# Designing a minibinder against NrdR

An arginine sits on one helix of NrdR, with acidic residues on one side of it and a valine and an isoleucine close by. It belongs to a binding site on this bacterial transcriptional repressor that also takes in another helix and exposed strands.

Target sequence: MRCPKCQSLKSSVIDSRQAEDGNTIRRRRSCDQCGQRFTTYERIEEKTLVVVKKDGTREQFSREKIFNGIIRSAQKRPVSTDDIDEVVNRIEQKVRAQGA

Starting minibinder, 87 residues: GDEEEIEEILEDFFDVAFNAVKEAFGGKDEEEEKKEKEKDDNEIVISQKTLAIIIAFDLLARNSPLFKKALKHPKFKKLFKRFLKKL

Predicted starting complex, target first:
Amino acid sequence: MRCPKCQSLKSSVIDSRQAEDGNTIRRRRSCDQCGQRFTTYERIEEKTLVVVKKDGTREQFSREKIFNGIIRSAQKRPVSTDDIDEVVNRIEQKVRAQGA
Amino acid sequence: GDEEEIEEILEDFFDVAFNAVKEAFGGKDEEEEKKEKEKDDNEIVISQKTLAIIIAFDLLARNSPLFKKALKHPKFKKLFKRFLKKL
Repeated sequence: MRCPKCQSLKSSVIDSRQAEDGNTIRRRRSCDQCGQRFTTYERIEEKTLVVVKKDGTREQFSREKIFNGIIRSAQKRPVSTDDIDEVVNRIEQKVRAQGA
Repeated sequence: GDEEEIEEILEDFFDVAFNAVKEAFGGKDEEEEKKEKEKDDNEIVISQKTLAIIIAFDLLARNSPLFKKALKHPKFKKLFKRFLKKL
């Protein structure tokens, strides 16, 4: 892991702990060259969500784009911003589960 | 009647969902056909239509106790297929 101060690739792990989400390992590192301490996070790489449009073109799934799209589309409907955020979270989870 | 009421519920939430997907991704000026032969085993692919359906059902489940009643209506499948044909 590259040191943020001196750019050395040599560092040592001082401490490792699983984050509360169970999916992330938090590591405290010390640079072997300059002694700079820094924290790194390790997680399993997530697959990319790709949306195929009607014309066949592909675009990466974006939570922000979906959120804003719902806001613009729902301005006449009784749907709160908090509800939209929760919907976006559940939609992403459902789509990822479909592909797993 | 009941049929009209179900149609309004479907229209309200499916309009939001389909328009949301259209607003989010656009349909024309995006990078056309740039998907060739990258490593696809690291991708989860979903159609725009399927995504909108998932959004619509989630919104219905959250905002409509009428959704469960609508699902039991004998004409629900006909009305639902009609909306699927629209978009």

All structures and outcomes here are computed predictions, untested by experiment. Mutations always refer to the binder.

## Trial 1: E23D, D40N, E43W

The binder's Glu23 and Glu43 form salt bridges with target Arg72 and Arg58, respectively, and Glu43 also rests on target Val50. Asp40 has no lasting contact.

For this variant, the predicted affinity holds steady, and the starting design stays. Asp23 keeps its salt bridge, while Trp43 lies against target Thr48, Val50 and Arg58. The added packing may compensate for the lost charge pair.

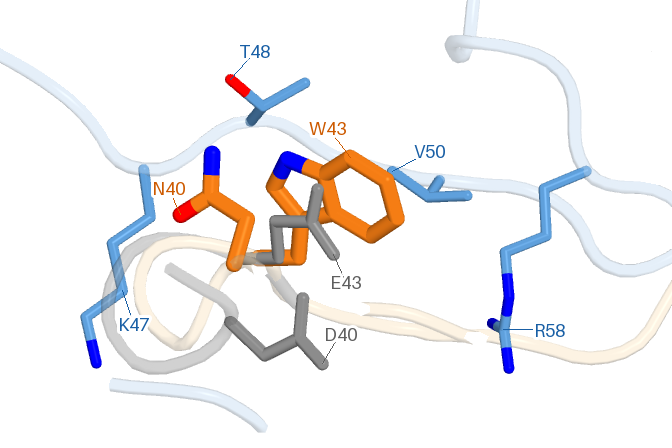
E43W and D40N near target Lys47, Thr48, Val50 and Arg58, with old side chains gray, new ones orange and target residues blue. Each close-up shows one of several predicted models, with close polar atoms joined by dashes; a bond that most other predictions lack is treated as absent in the text.

## Trial 2: I46V

Binder Ile46 lies in a strand that pairs, backbone to backbone, with target Val50 and Val52. Its side chain meets target Val51 and Val95.

In silico, the variant's affinity is on par with the starting design, which is retained. Val46 makes the same contacts, probably because it too is a β-branched hydrophobic residue, well suited to a strand.

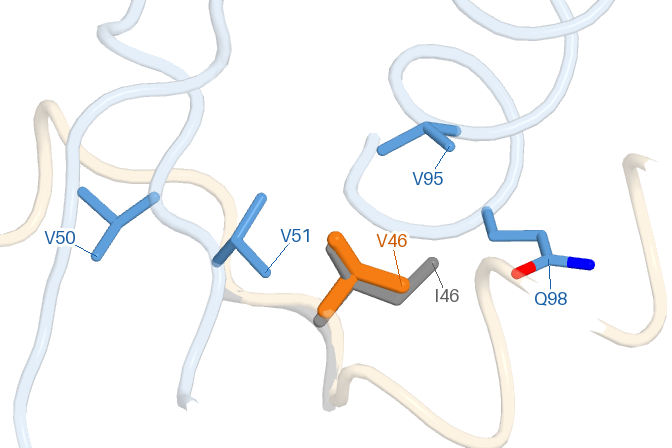
I46V beside target Val50, Val51, Val95 and Gln98.

## Trial 3: V16Y, E32Q

Val16, in the binder's first helix, touches target Ser73 and Ala74. Glu32 is a loop residue with no stable contact.

When these mutations are modeled, the complex is essentially unaffected, so neither is kept. Tyr16 reaches target Arg77 and hydrogen bonds to the backbone of target Ile70, but binder Ala20 and Phe25 lose some packing. Gains and losses may cancel.

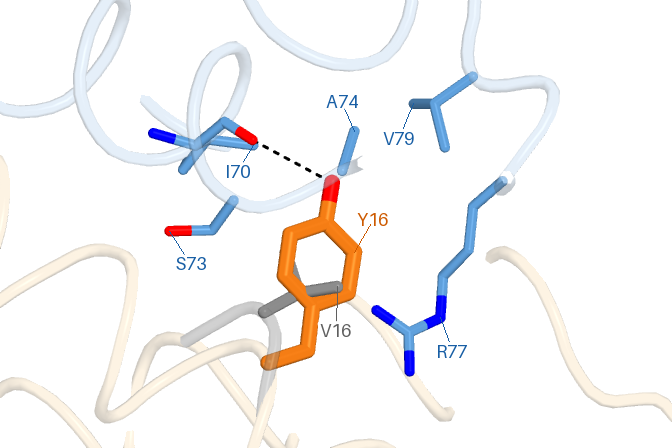
V16Y with target Ile70, Ser73, Ala74, Arg77 and Val79.

## Trial 4: D29P, R62K

Asp29 sits in a binder loop without a regular partner. Arg62, in the second helix, forms salt bridges with target Asp83 and Glu86 but lies near the like-charged target Arg90.

The predicted affinity improves, and this becomes the best design so far. Lys62 keeps the salt bridges and packs against target Val87, while Pro29 only grazes target Lys53. Lysine may fit the acidic patch better, or proline may stiffen the loop; the trial cannot separate them.

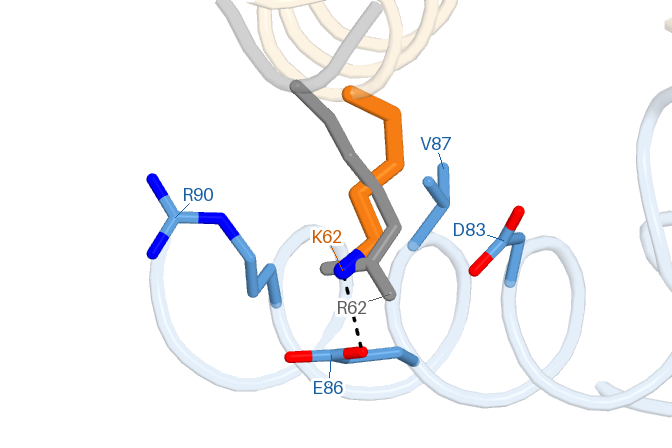
R62K among target Asp83, Glu86, Val87 and Arg90.

## Trial 5: N19T, I46Y

Binder Asn19 brushes target Ser73, and Ile46 anchors the paired strand against target Val51 and Val95.

Computed affinity falls far below that of the best design so far, and the mutations are dropped. The model cannot place the binder reliably, so there are no new contacts to read. Tyrosine may be too bulky for the space that isoleucine or valine fills, though N19T could contribute.

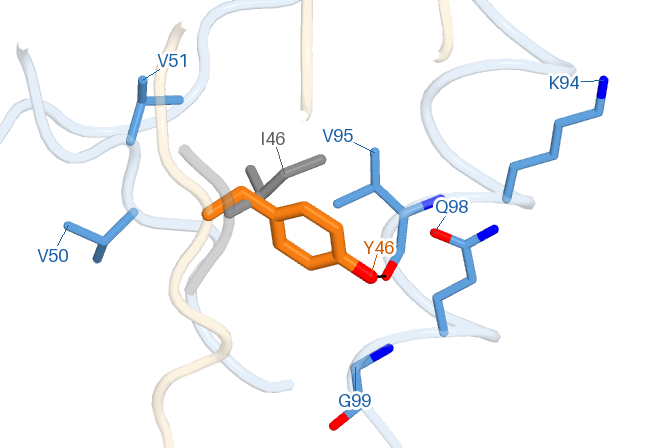
I46Y with target Val50, Val51, Lys94, Val95, Gln98 and Gly99.

## Trial 6: A24I, E31R, S47G

Ala24, at the end of the binder's first helix, rests on target Lys65. Ser47 lightly touches target Val51 and Val52, and Glu31 has no steady partner.

The modeled complex is destabilized, so the variant is set aside. Ile24 adds contacts with target Ile66 and Gly69, but binder Phe25 loses its hold on that same isoleucine. Crowding is one possible cause, and a glycine that loosens the strand is another.

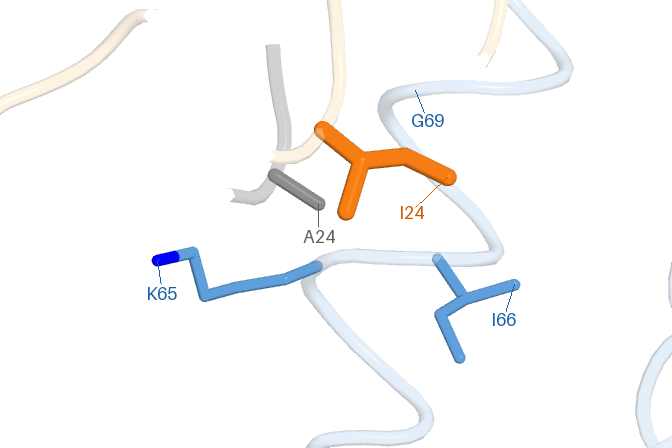
A24I against target Lys65, Ile66 and Gly69.

## Trial 7: V16I, I46N, I54T

These mutations change hydrophobic binder residues: Val16 on target Ser73 and Ala74, Ile46 on target Val51 and Val95, and Ile54 on target Ile91.

Predicted affinity declines sharply, no trustworthy binding mode emerges, and nothing is carried forward. Asparagine and threonine bring polar groups to a greasy surface, where shedding water is costly. That is a plausible cause, although no single mutation can be blamed.

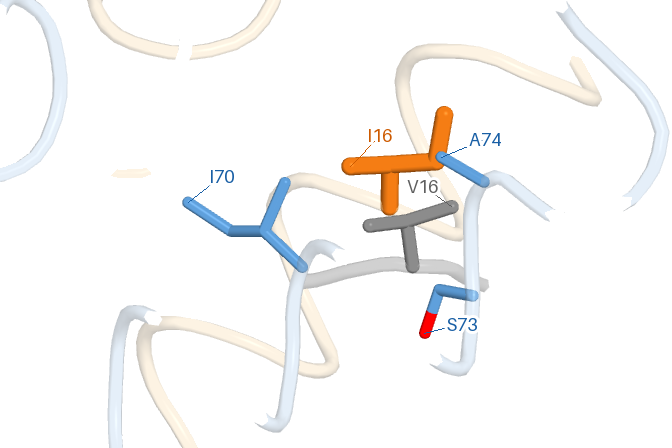
V16I near target Ile70, Ser73 and Ala74.

## Trial 8: A24N, G26K, D58E

Binder Ala24 touches target Lys65, while Gly26 makes no lasting contact. Asp58 rests on target Val87 and forms salt bridges with target Arg90 and Lys94.

In silico, affinity improves, making this the best design so far. Asn24 hydrogen bonds to the backbone of target Gln60 and Ser62, and Lys26 makes a backbone hydrogen bond with target Lys65. The longer Glu58 keeps the salt bridges and packs against target Arg90, Ile91 and Lys94. Any of these could account for the gain.

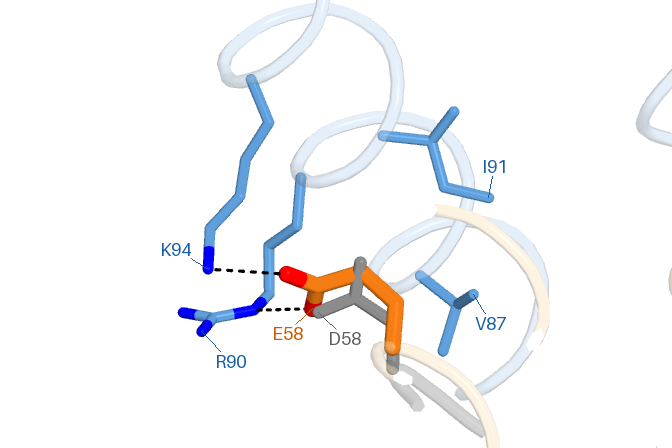
D58E with target Val87, Arg90, Ile91 and Lys94.

## Trial 9: V16Y, N19K, I54Q

Binder Val16 now meets target Ile70, Ser73 and Ala74, and Asn19 hydrogen bonds to that serine. Ile54 lies against target Ile91 and Lys94.

In the model, the complex is destabilized, and the mutations are discarded. Lys19 loses the hydrogen bond, Gln54 puts an amide against target Ile91, and binder Glu23 loses its salt bridge. Since Tyr16 was tolerated in trial 3, suspicion falls mainly on the other mutations.

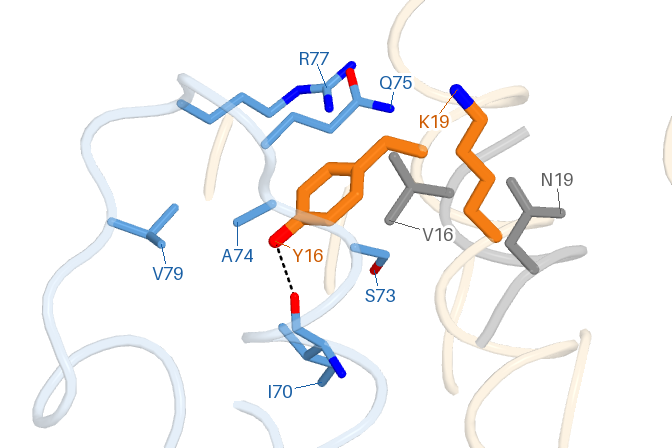
V16Y and N19K with target Ile70, Ser73, Ala74, Gln75, Arg77 and Val79, the old binder superimposed on the new pose.

## Trial 10: V21I, E38R, E43I

Binder Val21 and Glu38 only skim target Ile66 and Arg58, respectively. Glu43 pairs its charge with that arginine and touches target Val50.

The predicted affinity drops steeply, so the best design so far stands. Ile43 keeps only the valine contact, Ile21 and Arg38 have no steady partners, and binder Asn24 and Lys26 lose hydrogen bonds. Trial 1 gave up the same salt bridge without penalty, but tryptophan still covered target Arg58. Removing both nearby acids without such cover may be what hurts.

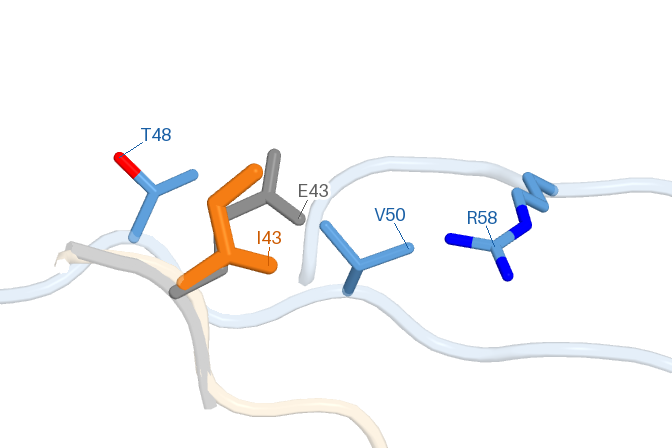
E43I beside target Thr48, Val50 and Arg58.

## Trial 11: I9M, E23H, E58Y

Binder Ile9 touches target Arg77. Glu23 forms a salt bridge with target Arg72, and Glu58 does so with target Arg90 and Lys94.

Computed affinity is far lower than for the best design so far, which is retained. Met9 loses its contact, His23 hardly reaches the arginine, and Tyr58 packs broadly but cannot form salt bridges. The likely lesson is that these basic residues prefer acidic partners, though the mutations are not tested separately.

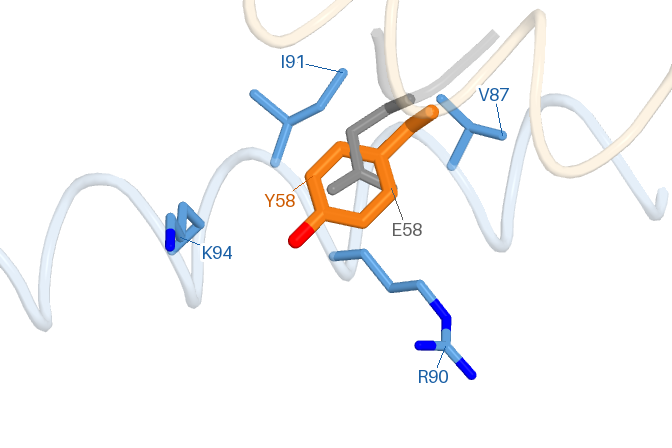
E58Y against target Val87, Arg90, Ile91 and Lys94.

## Trial 12: V16Y, F25Y, I46H

Binder Val16 sits on target Ile70, Ser73 and Ala74, Phe25 on target Val51, Lys53 and Glu59, and Ile46 on target Val51 and Val95.

When the mutations are modeled, the complex is destabilized, and none is kept. Each new side chain finds a hydrogen bond to the target backbone. However, His46 no longer packs on target Val51, and binder Asn24 loses its bonds to target Gln60 and Ser62. The new polar contacts apparently fail to repay those losses.

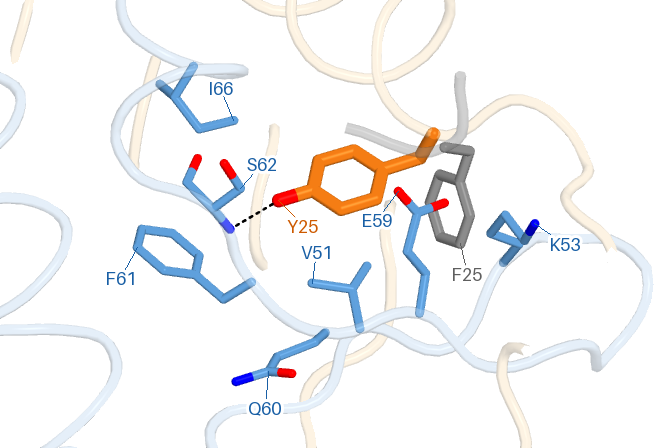
F25Y with target Val51, Lys53, Glu59, Gln60, Phe61, Ser62 and Ile66.

## Trial 13: F25M

Phe25 closes the binder's first helix and lies across target Val51, Lys53 and Glu59.

For the F25M variant, predicted affinity improves, giving a new best design so far. Met25 touches the same residues, so the contacts alone do not explain the gain. A flexible side chain may settle onto these strands more easily than a rigid ring.

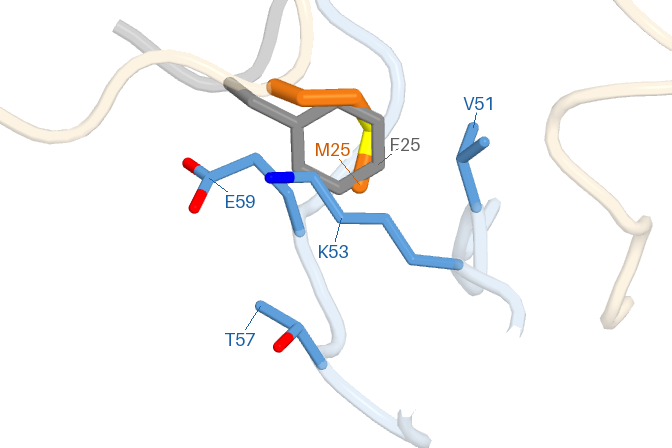
F25M over target Val51, Lys53, Thr57 and Glu59.

## Trial 14: I6L, E32K, Q48V

Binder Ile6 and Glu32 make no stable contact with the target. Gln48 shares a backbone hydrogen bond with target Val52 and leans on target Lys53.

In silico, affinity is on par with the best design so far, which stays. Val48 preserves these interactions, and Leu6 and Lys32 remain unengaged. Position 48 probably contributes largely through its backbone.

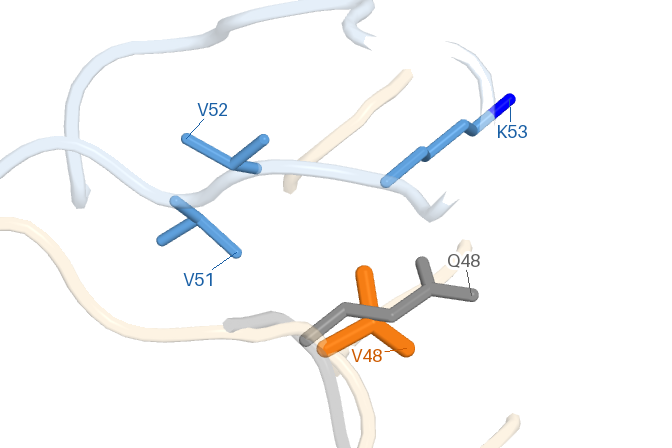
Q48V beside target Val51, Val52 and Lys53.

## Trial 15: N24W

Binder Asn24 hydrogen bonds to the backbone of target Gln60 and Ser62 and touches target Ile66.

The modeled complex is strongly destabilized, and the mutation is dropped. Trp24 spreads over target Val51, Glu59, Phe61, Ser62, Lys65 and Ile66, but the hydrogen bonds vanish and binder Met25 loses contact with that valine. As with isoleucine in trial 6, a bulky hydrophobic residue here seems to displace its neighbor.

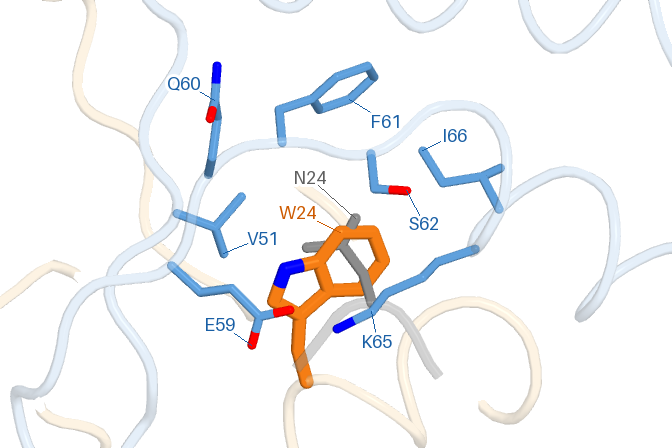
N24W with target Val51, Glu59, Gln60, Phe61, Ser62, Lys65 and Ile66, the old binder superimposed on the new pose.

## Trial 16: Q48V, T50R

Binder Gln48 bonds through its backbone to target Val52 and touches target Lys53. Thr50 just reaches target Gln98.

Predicted affinity holds steady, so neither mutation is adopted. Val48 again keeps the original contacts, and Arg50 remains at the fringe, where side-chain identity probably matters little.

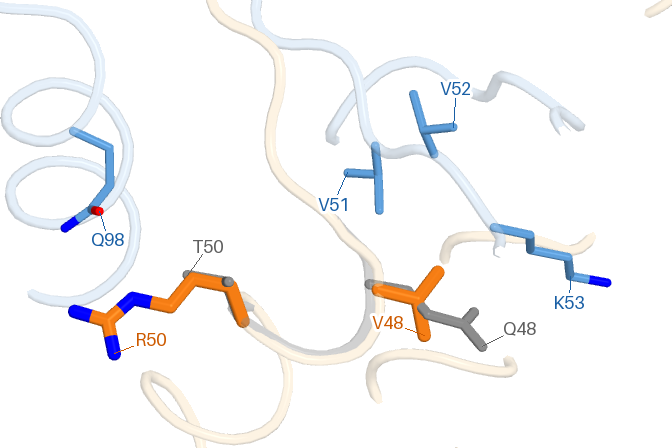
Q48V and T50R near target Val51, Val52, Lys53 and Gln98.

## What the target wants

The best design overall comes from trial 13 and carries A24N, F25M, G26K, D29P, D58E and R62K. It is predicted to bind far better than the start, with a confidently modeled interface.

Final sequence: GDEEEIEEILEDFFDVAFNAVKENMKGKPEEEEKKEKEKDDNEIVISQKTLAIIIAFELLAKNSPLFKKALKHPKFKKLFKRFLKKL

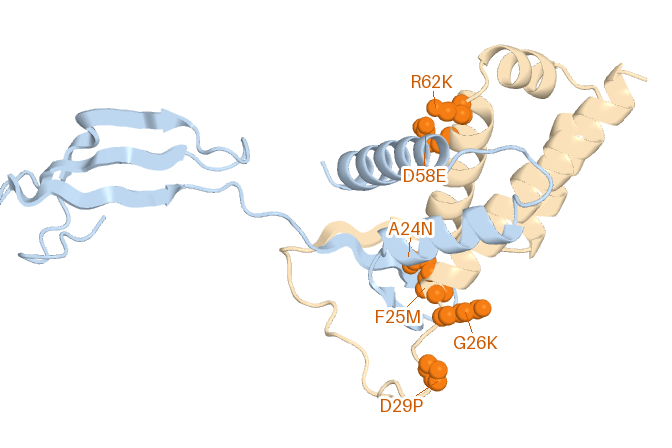
The final complex, with the target pale blue, the binder pale orange and side chains that differ from the start as orange spheres.

The predictions favor a binder strand, through Ile44 and Ile46, that pairs with the target's backbone at Thr48, Val50 and Val52. Isoleucine or valine suits binder position 46, and hydrophobic residues at 51, 54 and 55 cover target Val51, Ile66 and Ile91. Beside this core, the favored design has a small polar asparagine at 24 and a flexible methionine at 25.

Around the core, the predictions favor complementary charges: binder acids at 12, 23 and 58 face target Arg77, Arg72 and Arg90, and binder Lys62 faces target Asp83 and Glu86. Binder positions 48 and 50 appear tolerant.

They argue against bulk at binder position 24 and, less firmly because those mutations came in groups, against aromatic or polar residues at 46, polar residues at 54, and removing the acids at 23 and 58.